# Tuning a minibinder against RecX

The target is the regulatory protein RecX from Chlorobium phaeobacteroides.

Target sequence: MADTDDKKAFDLAIRLLGEREHSRKEIITKLERRKFSEAAIDKTLERLDQLGLIDDRSFAEHFVGSRSRKKPSGKYKLRYELFQKGISETIIDEILSDYDSSAHCLDAAMKKFPFLKGDDHYKRKKLYAFLANRGFDSHSIRETLDQIFRS

Starting binder: MDERSERYFRVLVTQAELTGNQEALERIDEFRKSYVRYIDDPDADVEELARDFGLDDEKVEMLRNFKRRR

The two are predicted to dock like this:
Amino acid sequence: MADTDDKKAFDLAIRLLGEREHSRKEIITKLERRKFSEAAIDKTLERLDQLGLIDDRSFAEHFVGSRSRKKPSGKYKLRYELFQKGISETIIDEILSDYDSSAHCLDAAMKKFPFLKGDDHYKRKKLYAFLANRGFDSHSIRETLDQIFRS
Amino acid sequence: MDERSERYFRVLVTQAELTGNQEALERIDEFRKSYVRYIDDPDADVEELARDFGLDDEKVEMLRNFKRRR
């Protein structure tokens, strides 16, 4: 029975990884949800490590890259989301150290701006709120708005 | 191939080995060869690769990301 449960846990982990890259915490959480024992989960993670099938740094880099293309976000939001995925503070700090907040803030604003209606005062107010909700810092936001509205 | 691509193919091979599916291993080898040609050709379209190997939208986006970042 223990050997069968160990095999089932590993089989599920491999199936999950075949669908997409996962963080270590994501694998643990999904196996716990399926009621696998702590021992089976630990053995599964050990095997995944030995086979080189998970890498939290690689996961985090992909997450930030994908988010930046689809839904540009600021460091506050990215840090929170990576932390929720179980990514260590060291990895988060390293990945975000090269993150160009100003460039991504402008990118987010340029994607949103064509859909805004009203006069420039209203548009500026709405765009500020949008960028703040995306997790950008106030300096990046003001710099972006000054470029778009040339005030 | 970069390390994320290598890891992806290791997962596919591991999955096929767990089921003893020799036919799947052969298809994975074909897919790997086609993927290398896709990565090496700046003009290649991932859509053709996706149709040939039956990849869903999430897999297509993953492969585009592999090519973009490295």

All structures and binding effects described here are computed, not measured.

## The hydrophobic patch at target F10 and I14

Round 1 makes two swaps in the binder, T14V and R69N. T14, on helix 1, rests against target F10 and I14, while binder R69 has no steady partner. Predicted affinity rises slightly, and this design becomes the reference, the best so far and the base for further swaps.

V14 keeps both contacts, and N69 hydrogen-bonds to target R69. Binder R10 and L18 also pick up target L53 and D11, respectively. Trading a hydroxyl for a methyl probably suits the greasy patch, though either swap could supply the gain.

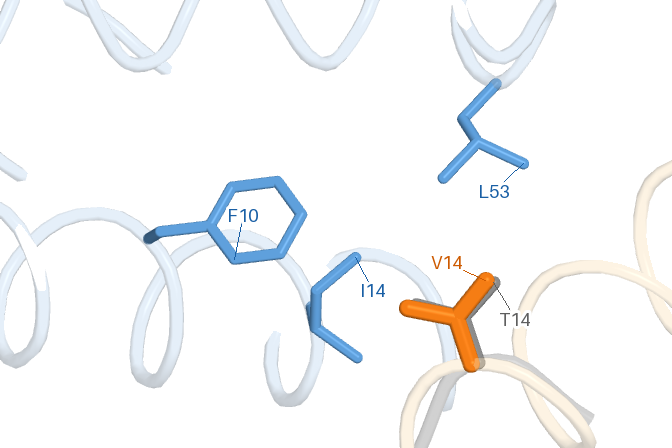
T14V beside target F10, I14 and L53, with the old side chain gray, the new one orange and target residues blue. Here and below, any dashes link polar atoms that lie close in one sampled model; the discussion ignores those that don't recur across predictions.

## Helix 1 and its arginines

Round 2 tries R4Y, R7N and V11W. Both arginines form salt bridges with target E21. R4 also holds target H62, R7 reaches target D55, S58 and L53, and V11 lies against target L17 and L53. Computed binding goes down sharply. The binder has no reliable placement, so new contacts cannot be read. Lost charge pairing and an oversized tryptophan are both plausible causes.

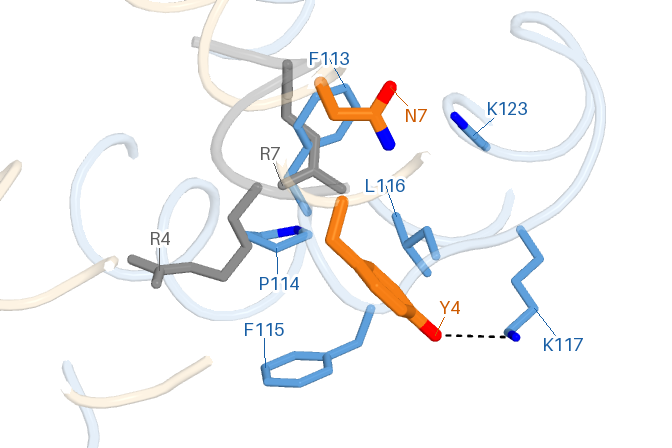
R7N and R4Y, with the old binder overlaid on the new pose, near target F113, P114, F115 and K117.

Round 3 combines R7N, R10T and V14W. Besides R7's salt bridges and V14's hydrophobic contacts, this involves R10, which hydrogen-bonds to the backbone of target L51 and G52 and leans on L53. The variant is expected to be a much weaker binder. Its pose is uncertain, perhaps because short side chains cannot span the distances the arginines did, or because tryptophan crowds the patch.

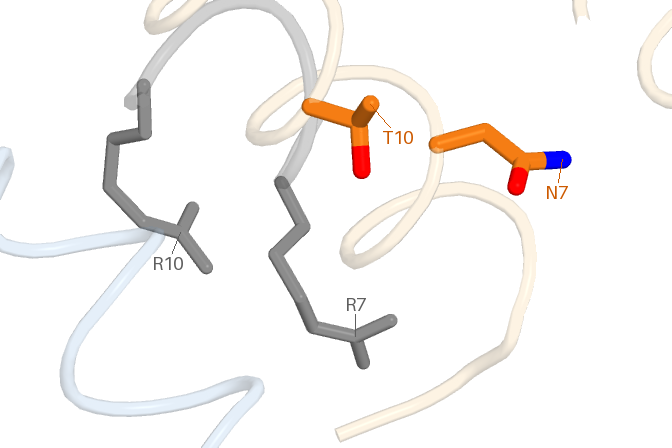
R7N and R10T, with the old binder overlaid on the new pose and no target residue close enough to draw.

Round 4 brings R10T, Q15L and R68Q. R10 grips the target backbone, Q15 touches target I14, and R68 sits near the like-charged target R69. Predicted affinity falls steeply, and no dependable pose emerges. Any relief from removing the repulsion seems to be outweighed, though the three effects cannot be separated.

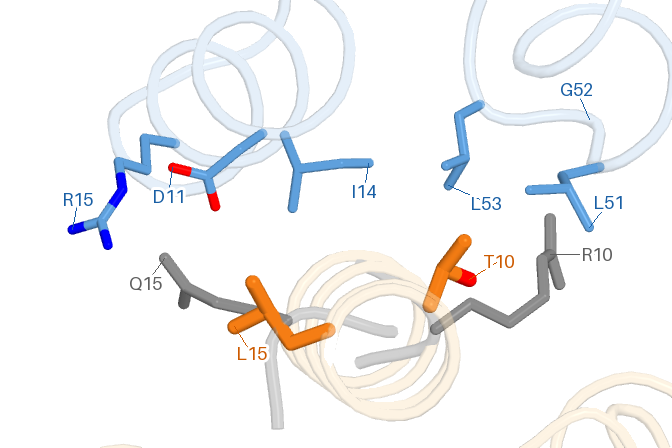
R10T and Q15L with target D11, I14, R15, L51, G52 and L53.

## Around target I14 and G18

In round 5 the swaps are Y8R, Q15L and E61D. Y8 only grazes target G18, Q15 lies on target I14, and E61 makes no lasting contact. There is a large decrease in predicted affinity. The binding geometry is unresolved, but an added arginine near target R15 might be unfavorable.

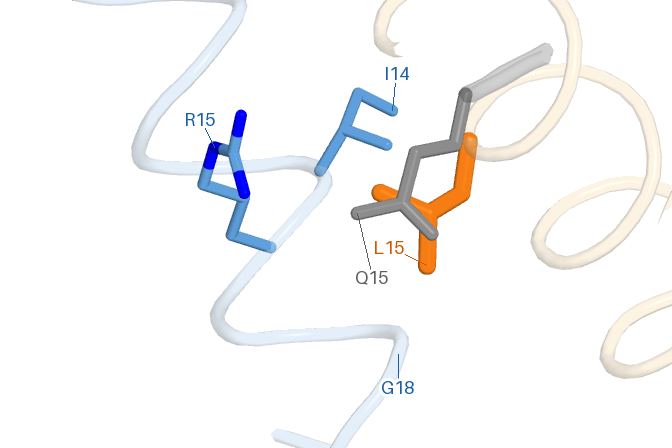
Q15L beside target I14, R15 and G18.

Round 6 pairs V14I with K59Q. V14 covers target F10 and I14, and K59, on helix 5, donates a hydrogen bond to the backbone of target G18. Computed binding goes down. The isoleucine keeps target I14 but loses F10, and Q59 finds no steady partner. These losses apparently outweigh new contacts from binder Y8 to target G18 and from binder R7 to target D55.

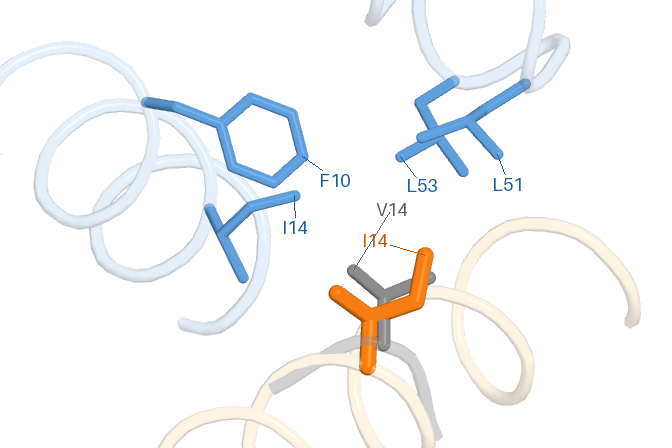
V14I among target F10, I14, L51 and L53.

Round 7 tests Q15L with E61S, replacing the glutamine on target I14 and a glutamate with no steady partner. Predicted affinity decreases greatly, and the binder cannot be placed with confidence. Q15L is common to rounds 4, 5 and 7, which makes it suspect in this reference, but none of them tests it alone.

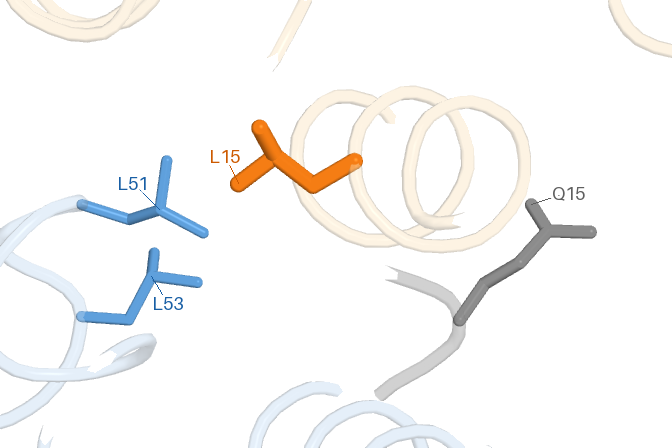
Q15L, with the old binder overlaid on the new pose, near target L51 and L53.

## Target H62 and the edges of the interface

Round 8 makes R4T and E61L. R4 pairs with target E21 and both hydrogen-bonds to and rests on target H62, while E61 has no regular contact. The result is expected to be a weaker binder. T4 keeps the H62 contacts and adds a hydrogen bond to target S58, but the salt bridge is gone, and binder L18 leaves target D11. L61 gains no partner. The missing positive charge is a likely cost.

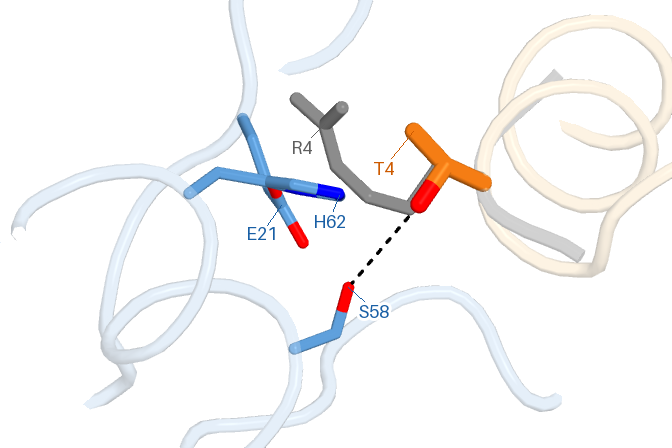
R4T with target E21, S58 and H62.

Round 9 introduces Y8Q and T19S on helix 1. Y8 brushes target G18, and T19 has no stable contact. Predicted affinity increases, so both swaps enter the reference.

Neither new residue steadily touches the target. Elsewhere, binder M62 settles on target G18, and N69 trades its bond to target R69 for a backbone hydrogen bond with target H62. Binder K59 releases target G18, and R10 comes off target L53. Smaller side chains may let helix 5 sit differently, but the contacts do not clearly explain the gain.

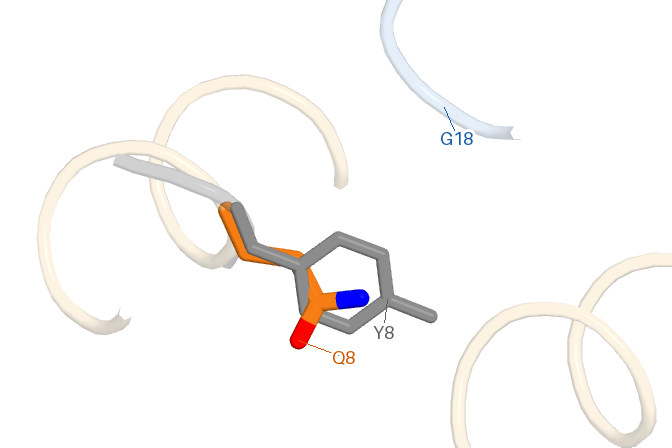
Y8Q next to target G18.

Round 10 tries I28V and F53Y, in helices 3 and 4, where neither residue has a steady target contact. Predicted affinity falls. The replacements make none either, yet binder R10 loses its bond to target L51, L18 leaves target D11 and M62 leaves target G18, while R4 and R7 gain some packing. Changes within the binder's fold may be shifting its binding face.

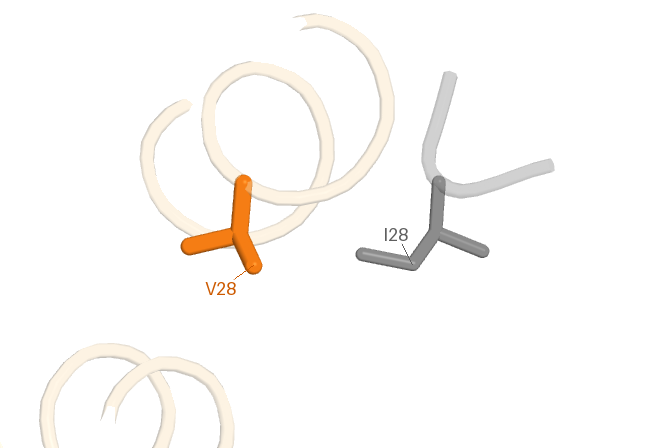
I28V, with the old binder overlaid on the new pose and no target residue within drawing range.

## Helix 1 across the target's nonpolar and acidic patches

Round 11 combines Q15R, at the residue touching target I14, with R27K, in a loop position without a steady partner. Computed binding goes down a long way. The new arginine still touches target I14, but the contacts of binder L18, M62 and N69 with target D11, G18 and H62, respectively, disappear. Binder R68 also approaches target R69. Repulsion between the new arginine and target R15 is a reasonable guess.

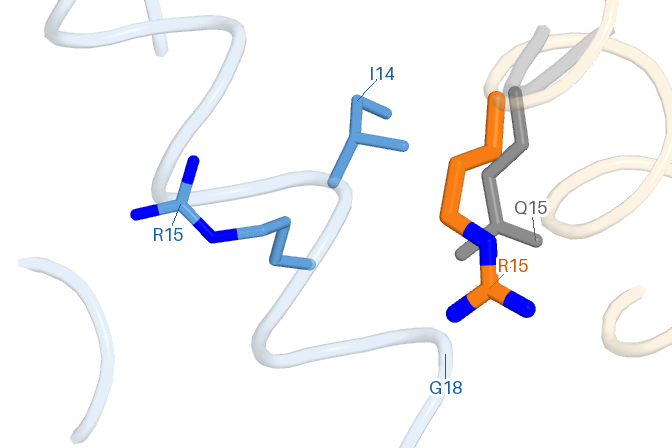
Q15R beside target I14, R15 and G18.

Round 12 makes V14F and N69H. V14 sits on target F10 and I14, and N69 has its backbone bond with target H62. This design is expected to be a far weaker binder. With no trustworthy pose, one can only infer that an aromatic ring may be too large at position 14, and the histidine could contribute too.

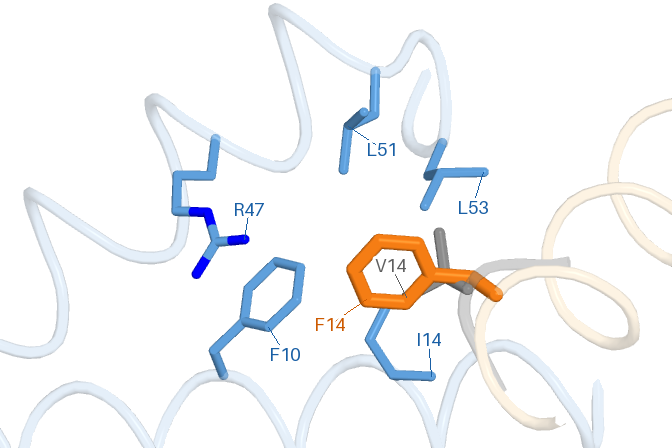
V14F with target F10, I14, R47, L51 and L53.

Round 13 brings S5V, Q15L and Q22K. Only Q15 has a steady partner, target I14. Computed binding goes up, and all three swaps join the reference.

L15 lies against both target I14 and R15, plausibly using the nonpolar stem of that arginine, and binder Q8 now hydrogen-bonds to the backbone of target G18. Every earlier Q15L design still had T19, lacked Q8 and carried different companion swaps. Leucine's value may therefore depend on its surroundings, although V5 and K22 could also help without contacting the target.

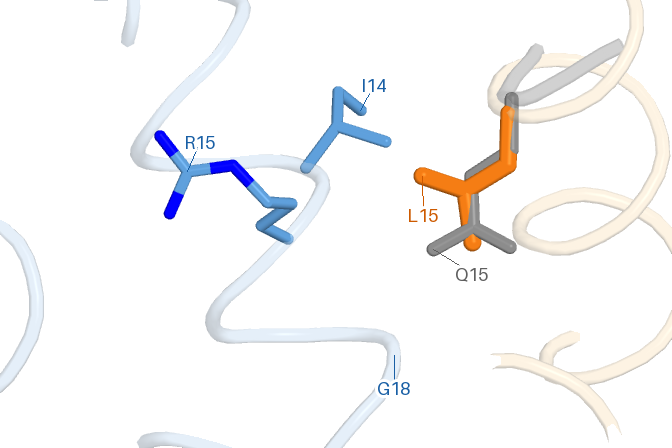
Q15L with target I14, R15 and G18.

Round 14 pairs Q8F with V14K. Q8 bonds to the backbone of target G18, and V14 covers target F10 and I14. Predicted affinity falls sharply, leaving no well-defined pose. A phenylalanine side chain cannot make that hydrogen bond, and lysine brings charge to a nonpolar patch, so either could be responsible.

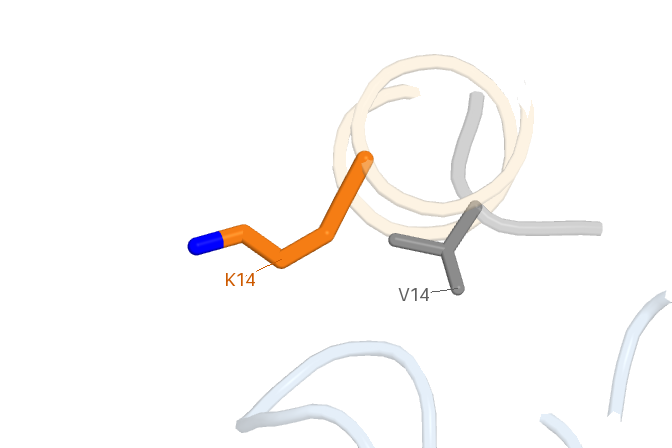
V14K, with the old binder overlaid on the new pose and no target residue near enough to show.

Round 15 tries R7W and V14W. R7 forms salt bridges with target E21 and D55, hydrogen-bonds to target S58 and the G52 backbone, and touches target L53. V14 occupies the hydrophobic patch. Predicted affinity decreases by a wide margin. The placement is again unreliable, probably because tryptophan cannot reproduce the arginine's network, fit the valine's space, or both.

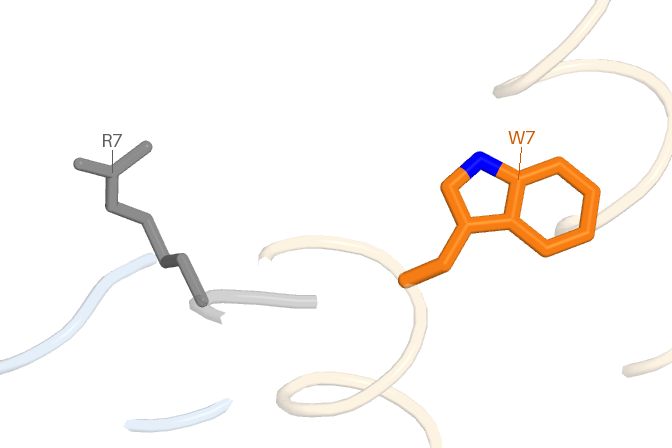
R7W, with the old binder overlaid on the new pose and no target residue close enough to draw.

## The whole interface

The best design comes from round 13 and carries S5V, Y8Q, T14V, Q15L, T19S, Q22K and R69N. It is expected to be a much stronger binder than the start, and its interface is modelled with confidence.

Final sequence: MDERVERQFRVLVVLAELSGNKEALERIDEFRKSYVRYIDDPDADVEELARDFGLDDEKVEMLRNFKRNR

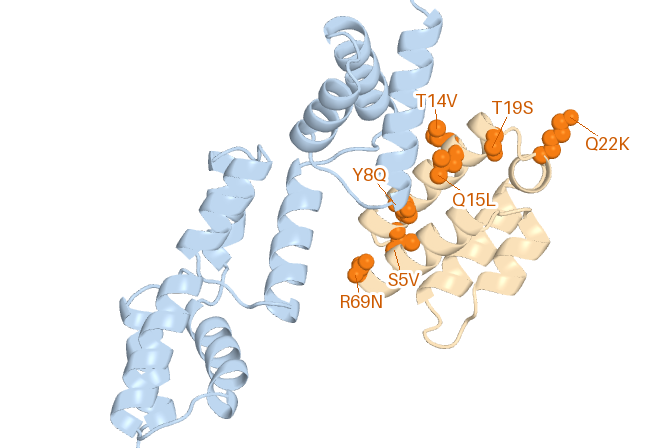
The final complex, with the target pale blue, the binder pale orange and side chains that differ from the start as orange spheres.

The predictions favor a binder whose first helix offers two kinds of chemistry. Arginines at positions 4 and 7 meet the region around target E21 and D55, and another at 10 holds the backbone of target L51 and G52. Valines at 11 and 14 and leucines at 15 and 18 cover the surface around target F10, I14 and L17. Leucine at 15 is favored only in a design that also has glutamine at 8, which bonds to target G18. On helix 5, M62 and N69 add supporting contacts.

Because the swaps come in groups, single-position rules remain inferences. Still, the predictions argue against replacing the three arginines, putting anything larger than valine at 11 or 14, adding positive charge at 8, 14 or 15, and assuming that mild changes away from the interface cost nothing.